# Editing a nanobody against BolA

A histidine on the first helix of BolA lies beside an exposed β-strand, and together they mark the site studied here. The target was this DNA-binding transcriptional regulator from Alphaproteobacteria, and the binder was a nanobody. All structures and binding outcomes came from computation, not experiment.

Target sequence: MKRLDKIHSILSQALKPISIKITDDSDLHVGHAEASGAGETHFRLEIISEEFTNKTRVDRERLIHSLLADEFAAGLHSISIKASSPNDN

Starting nanobody, numbered sequentially: QVQLVESGGGVVQTGDSLMLSCTVSGHISGNYELGWFRQTPRKQREFVAAINVRSDSTIYGNSVKGRFTVSRDNAKNMVYLRMNSLKPEDTAVYFCAVILIESTPTTKIVRPAYWGQGTQVTVSS

Predicted starting complex, target first:
């Protein structure tokens, strides 16, 4: 199972998002020597979930990092997070 | 032109059951889910349930898991929400939606794209 699909499954189950977009940006961030590496190391996440209501940006990111702890242990290097609630203007 | 029309809403008492229906018309290409969302006076739109049209896999919001069942009838282009053990907290406008799924080797997008006008469900104590 690709990390893209694992991240989708984990976050969808925990946060039941209204919408979610996950992008594997690994090829854009890997230097020349790492171009042929395993990939699946650098991701971008946009997610809208009611679970983020009344949480700060820091708390939203902390929650997502904790949900993805196994993926970080398995080779996820970074994830750029845009986390919104439906009420965020 | 994709159109969704909900029906079956109404006023019921705590503990009652109710079934919502949604007729889906128009052409939708690719993989997608048919789903239900609800909106209460207190909160913005909350995910309730969805069913994938290729696999029939279902997913439920935590607040309704075990009480609500989503199903569909492909021949009639309908999706249903059976709501059991209704509570006053379930009072909301319920919307049927098409949830588009786009997958490439590097990107996964899951987003609602088409909405019905909603049907009111009111659960009295």
């Amino acid at each position: 199972m690709k990390r893209l699909d694992k991240i989708h499954s984990i976050l969808s189950q925990a946060l039941k998002p209204i919408s979610i977009k996950i992008t594997d940006d690994s090829d854009l961030h890997v230097g020349h020597a790492e171009a042929s590496g395993a990939g699946e190391t650098h991701f971008r996440l946009e997610i809208i979930s009611e679970e983020f209501t009344n949480k700060t940006r820091v708390d939203r990111e902390r929650l997502i990092h904790s949900l993805l702890a196994d993926e970080f242990a398995a080779g996820l290097h970074s994830i750029s997070i845009k986390a919104s609630s439906p009420n965020d203007n | 032109q994709v159109q969704l029309v909900e029906s079956g809403g109404g006023v019921v008492q705590t503990g009652d059951s109710l079934m919502l229906s949604c007729t889906v018309s128009g052409h939708i290409s690719g993989n997608y889910e048919l789903g239900w969302f609800r909106q209460t006076p207190r909160k913005q739109r909350e995910f309730v349930a969805a069913i994938n049209v290729r696999s029939d896999s279902t997913i439920y919001g935590n607040s309704v898991k075990g009480r609500f069942t989503v199903s569909r009838d492909n021949a009639k282009n309908m999706v249903y929400l059976r709501m059991n053990s209704l509570k006053p907290e379930d009072t909301a406008v319920y919307f049927c939606a098409v949830i588009l799924i786009e997958s490439t080797p590097t990107t996964k997008i899951v987003r609602p794209a088409y909405w019905g006008q909603g049907t009111q469900v009111t659960v009295s104590s």

Initially, the binder's CDR3 loop ran along the target's strand, with residues 106, 108 and 110 bonding backbone to backbone with target Asp24, Ile22 and Ile20. Each variant was made from, and compared with, the best design so far, called the working design.

## P112L

Binder Pro112, in CDR3, packed against target Ile18. With leucine there, the variant ranked lower. Leucine added a backbone hydrogen bond to Ile18, but binder Phe37 and Ile59 lost their hold on target Ile18 and Lys16. Proline's rigidity may have kept those neighbors seated.

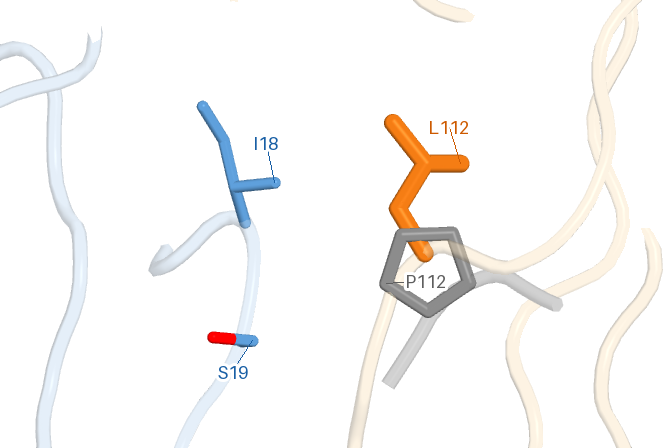
P112L near target Ile18 and Ser19, with the old side chain gray, the new one orange and target residues blue. The close-ups each come from a single predicted structure, whose polar contacts are dashed; the text goes by what most predictions agree on, which may be fewer bonds.

## S103R

Binder Ser103, in CDR3, had no steady target contact. Arginine made a better predicted binder, which became the working design. It packed on target Leu4 and formed a salt bridge with Asp5, suggesting that length and positive charge suited this helix.

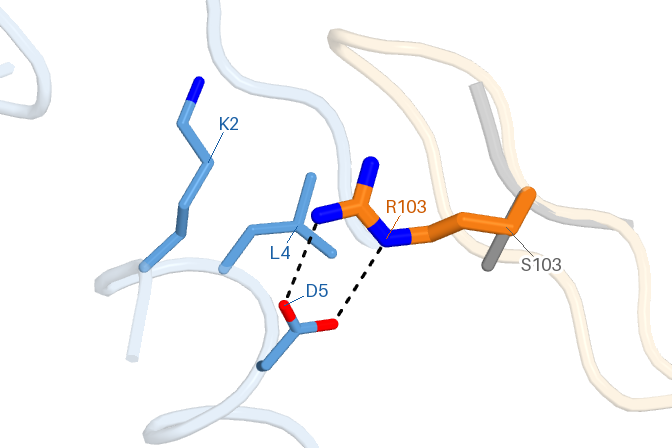
S103R with target Lys2, Leu4 and Asp5.

## T106V/T107I/R111S

In CDR3, Thr106 bonded to target Asp24, Thr107 rested on Lys21, and Arg111 grazed Ile18 and Ser19. Computed binding fell steeply, and the edits were discarded. The model could not place the variant reliably, so contacts offered no explanation.

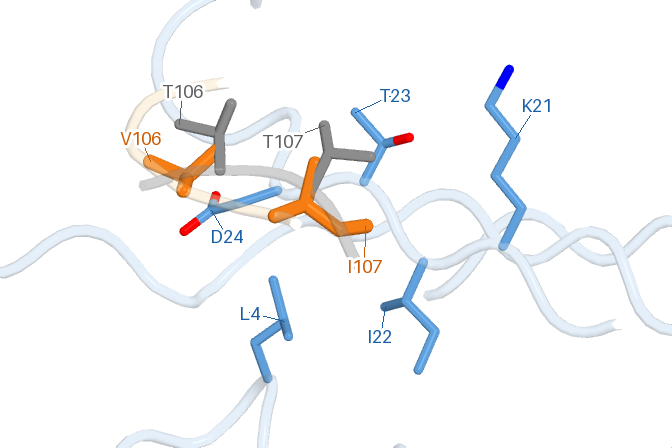
T106V and T107I with target Leu4 and Lys21 to Asp24.

## R103Y/P112I

Binder Arg103 engaged target Leu4 and Asp5, while Pro112 lay against Ile18. This variant was far less likely to bind, by the model. No dependable pose emerged; losing the salt bridge and the rigid proline could both have contributed.

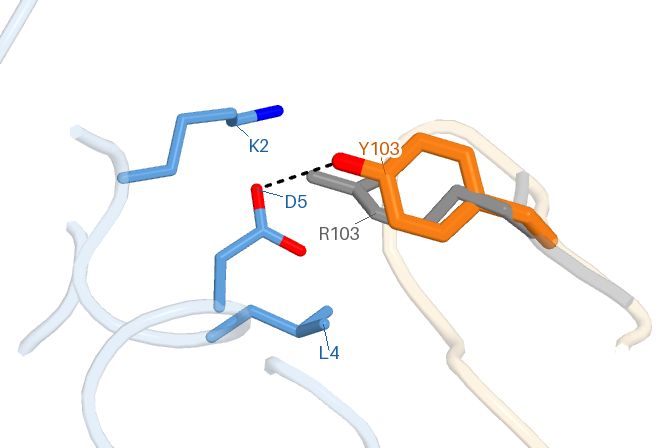
R103Y with target Lys2, Leu4 and Asp5.

## T106S/K108V

Binder Thr106 paired with target Asp24, and Lys108 paired with Ile22 while lying across Leu4 and His8. The variant was predicted to bind more weakly. Those contacts survived, but binder Arg103 left Leu4 and framework Lys43 lost a salt bridge to target Glu50. Neither edit could be blamed individually.

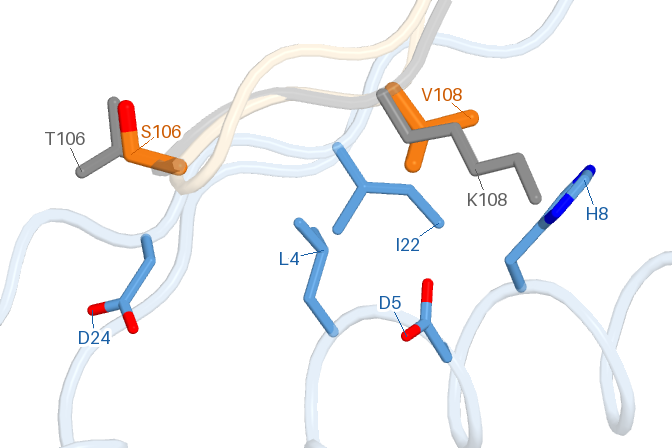
T106S and K108V with target Leu4, Asp5, His8, Ile22 and Asp24.

## I59Y/T106S/P112G

Binder Ile59, in CDR2, touched target Lys16, Thr106 bonded to Asp24, and Pro112 met Ile18. The combination ranked far lower and was dropped. Its placement was uncertain, though glycine might have loosened the loop.

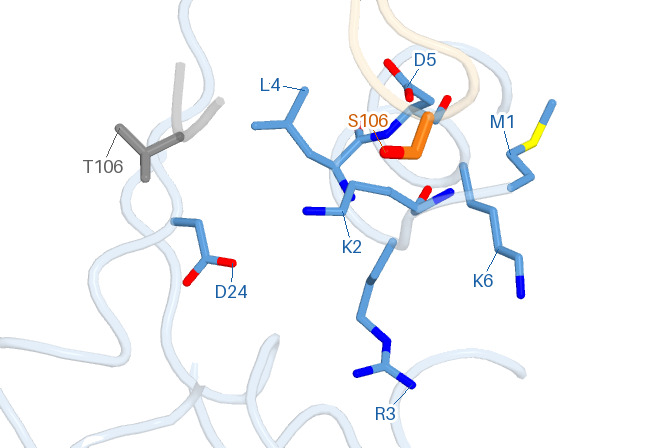
T106S, with the variant laid onto the earlier pose, near target Met1 to Lys6 and Asp24.

## I99R/I109T

In CDR3, Ile99 made no lasting contact and Ile109 packed on target Lys21. Computed binding went up, and both edits entered the working design. Arg99 hydrogen-bonded to the backbone of target Pro17 and Ile18, while Thr109 stayed on Lys21. Arginine's reach toward backbone carbonyls was a plausible cause, although the edits arrived together.

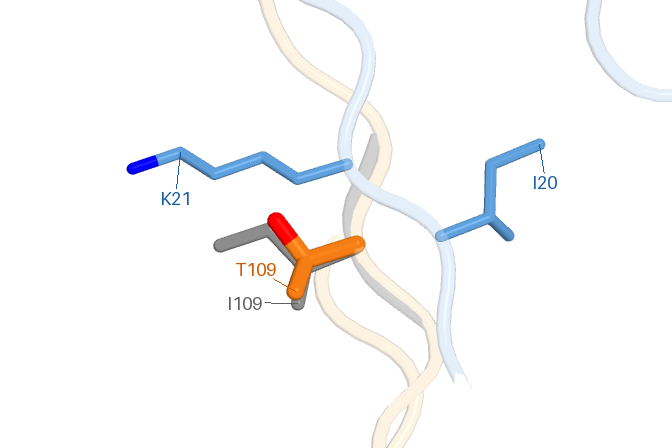
I109T with target Ile20 and Lys21.

## T106D/P112G

Binder Thr106 still paired with target Asp24, and Pro112 now covered Ile18 and Ser19. The result was a poorer predicted binder. Asp106 kept the pairing, and Gly112 traded packing for hydrogen bonds, while framework Gln44 left target Pro86 and Asn87. Added flexibility, or an acid near Asp24, may have been costly.

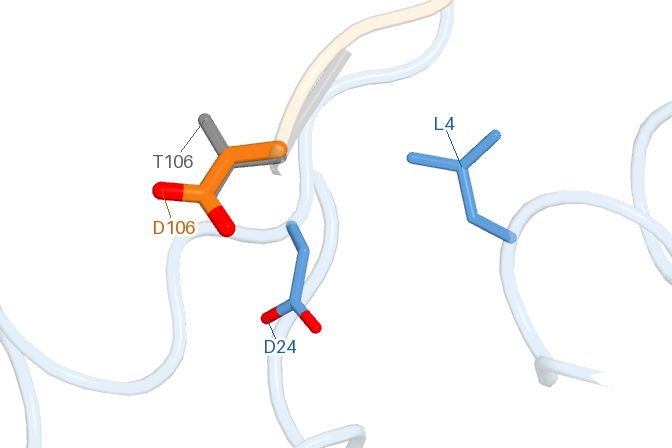
T106D with target Leu4 and Asp24.

## R99N/T106V/V110L

Binder Arg99 reached target Pro17 and Ile18, Thr106 bonded to Asp24, and Val110 both paired with and packed on Ile20. Predicted binding weakened sharply. The pose shifted, Asn99 found no steady partner, and Leu110 kept only its backbone bond. Asparagine was probably too short, and leucine perhaps too bulky.

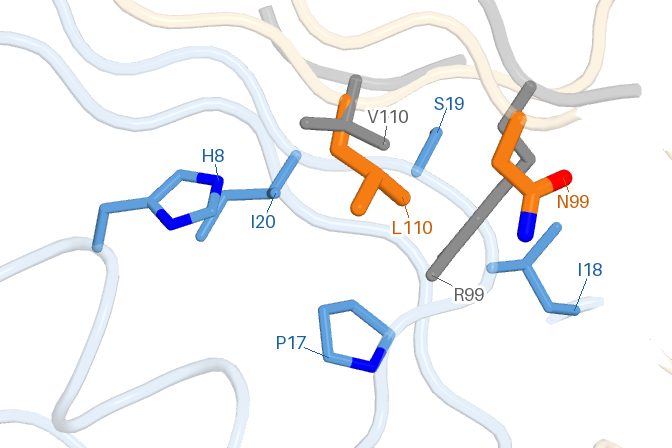
R99N and V110L with target His8 and Pro17 to Ile20.

## D56G/K108I

Binder Asp56, in CDR2, had no regular partner, whereas Lys108 touched target Leu4, His8 and Ile22. The ranking barely moved, and the working design stood. Gly56 remained unengaged, and Ile108 kept lysine's contacts while adding Asp5, suggesting that this position did not require a positive charge.

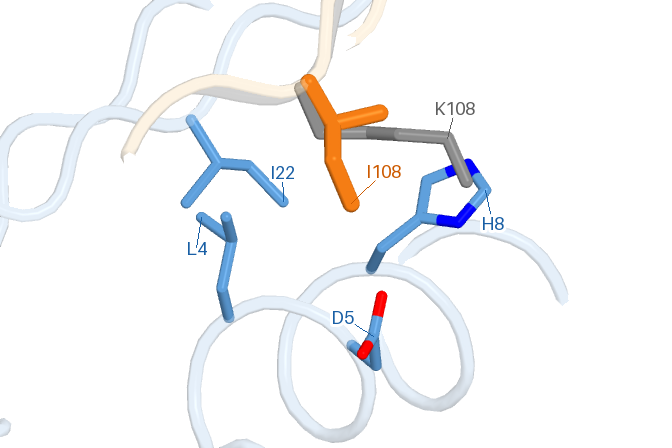
K108I with target Leu4, Asp5, His8 and Ile22.

## T107P

Binder Thr107 rested on target Thr23. Proline made binding much less likely, by the model. It lay on Lys21 in a shifted pose, with binder Thr106 no longer bonded to Asp24 and Arg103 off Leu4. Its ring probably distorted the paired strand.

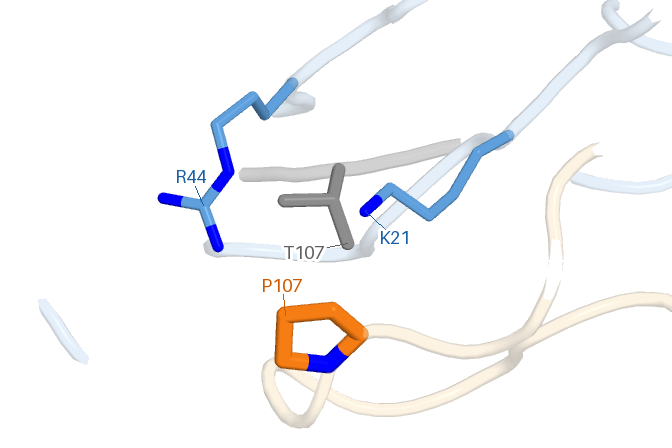
T107P, with the old binder laid onto the new pose, near target Lys21 and Arg44.

## K108P/V110L

Binder Lys108 and Val110 paired with target Ile22 and Ile20 and packed on Leu4, His8 and Ile20. This variant ranked far below the working design. It had no trustworthy pose, but proline lacks an amide hydrogen and would be expected to interrupt strand pairing.

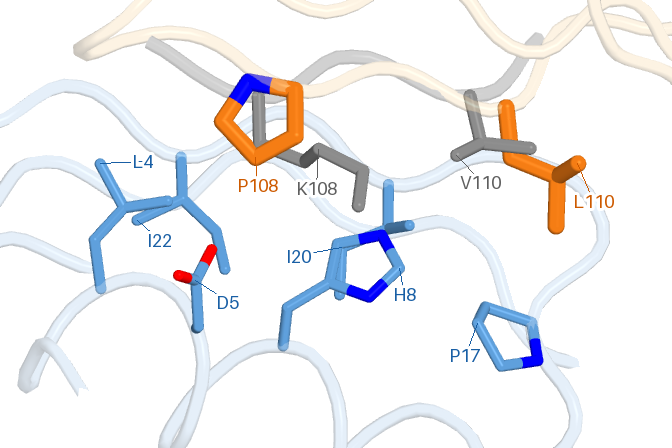
K108P and V110L with target Leu4, Asp5, His8, Pro17, Ile20 and Ile22.

## I59L/K108Y/V110T

Binder Ile59 now only brushed target Lys16, Lys108 lay over Leu4 and His8, and Val110 sat on Ile20. Predicted to bind more tightly, this variant became the working design. Leu59 packed on Lys16, Tyr108 covered Leu4, Asp5 and His8, and Thr110 hydrogen-bonded to His8, with strand pairing intact. A broad ring and a small hydroxyl-bearing side chain plausibly suited the helix, but no edit was isolated.

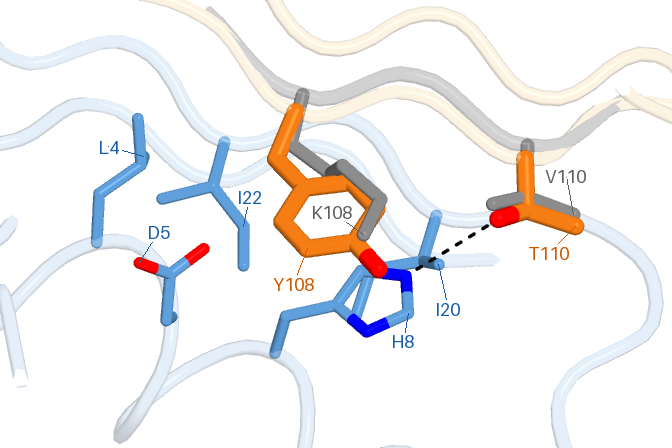
K108Y and V110T with target Leu4, Asp5, His8, Ile20 and Ile22.

## R99T

Binder Arg99 hydrogen-bonded to the backbone of target Pro17 and Ile18. With threonine, computed binding went down, so arginine stayed. Thr99 made no steady contact, like isoleucine and asparagine before it, which pointed to a need for a long hydrogen-bond donor.

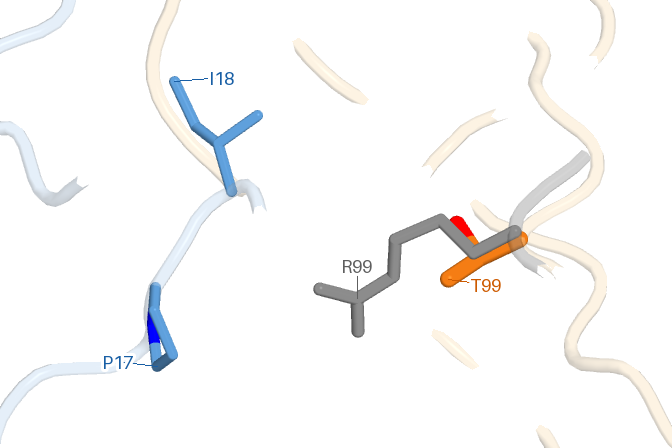
R99T with target Pro17 and Ile18.

## Y108D/T110Q

Binder Tyr108 covered target Leu4, Asp5 and His8, and Thr110 bonded to His8. The replacements gave a far poorer predicted binder, with no settled pose. Aspartate may have been repelled by Asp5, and glutamine may have been too long beside the histidine.

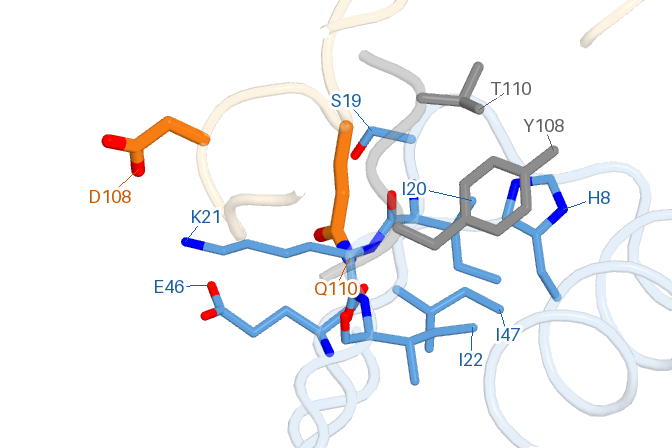
Y108D and T110Q, with the variant laid onto the earlier pose, near target His8 and Ser19 to Ile22.

## P105L

Binder Pro105, in CDR3, only skimmed target Leu4. Computed binding was essentially unchanged, and proline was retained. Leucine made equally little contact, so the position seemed peripheral.

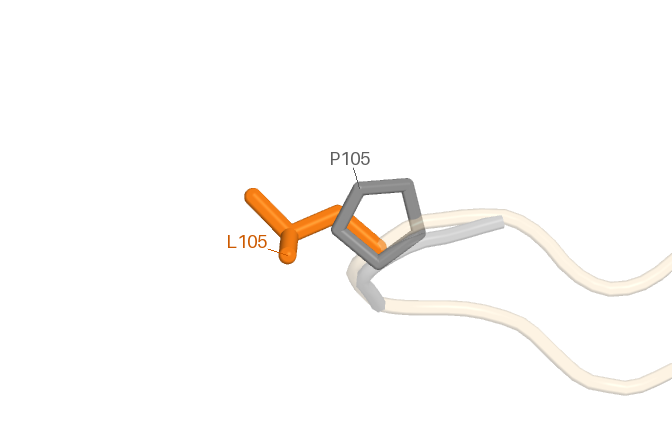
P105L, with no target residue close enough to be drawn.

## L59A/R103I

Binder Leu59 packed on target Lys16, and Arg103 engaged Leu4 and Asp5. The variant was predicted to bind much more weakly. Neither replacement held a steady contact, and framework Tyr60 and Asn62 lost their hydrogen bonds to Lys16. Anchors at both ends of the site had apparently been released.

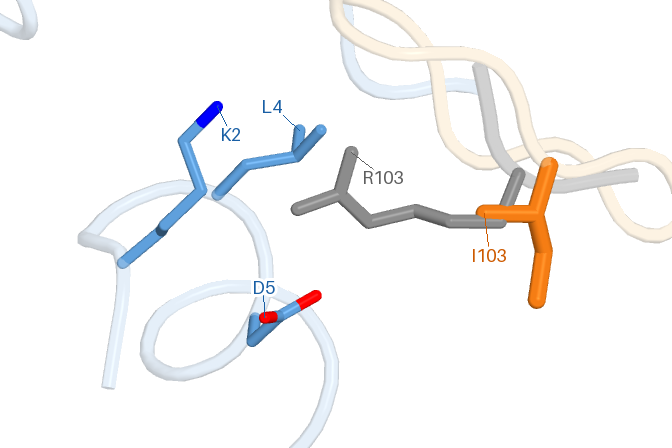
R103I with target Lys2, Leu4 and Asp5.

## The final design

The best design carried I59L/I99R/S103R/K108Y/I109T/V110T. It ranked far higher than the start, and its interface was predicted with confidence.

Final sequence: QVQLVESGGGVVQTGDSLMLSCTVSGHISGNYELGWFRQTPRKQREFVAAINVRSDSTLYGNSVKGRFTVSRDNAKNMVYLRMNSLKPEDTAVYFCAVRLIERTPTTYTTRPAYWGQGTQVTVSS

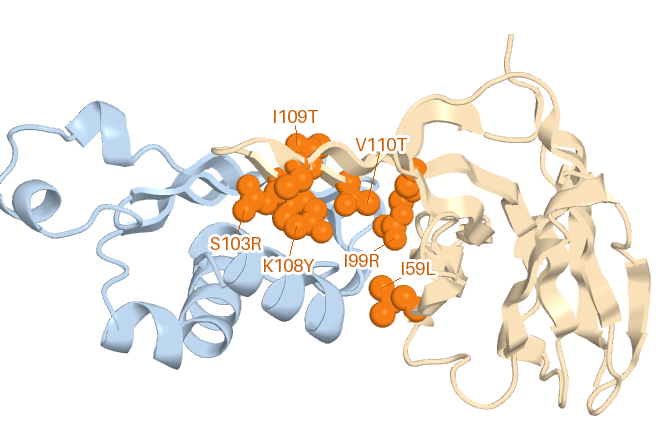
The final complex, with the target pale blue, the binder pale orange and side chains that differ from the start as orange spheres.

## What this target wants

The predictions favored a CDR3 strand paired with target Asp24, Ile22 and Ile20 through binder positions 106, 108 and 110. Arginine was preferred on either side: at 103 for target Leu4 and Asp5, and at 99 for the backbone of Pro17 and Ile18. The best combination set an aromatic ring at 108 against the helix, a small hydroxyl-bearing residue at 110 beside target His8, and leucine at 59 on target Lys16. It kept threonines at 106, 107 and 109, and proline at 112 over target Ile18 and Ser19.

The model disfavored proline within the paired strand, shorter residues at 99 and replacement of Pro112. Variants with aspartate at 106 or 108, a larger residue at 110, or no positive charge at 103 after arginine's arrival also ranked lower, although each carried other edits.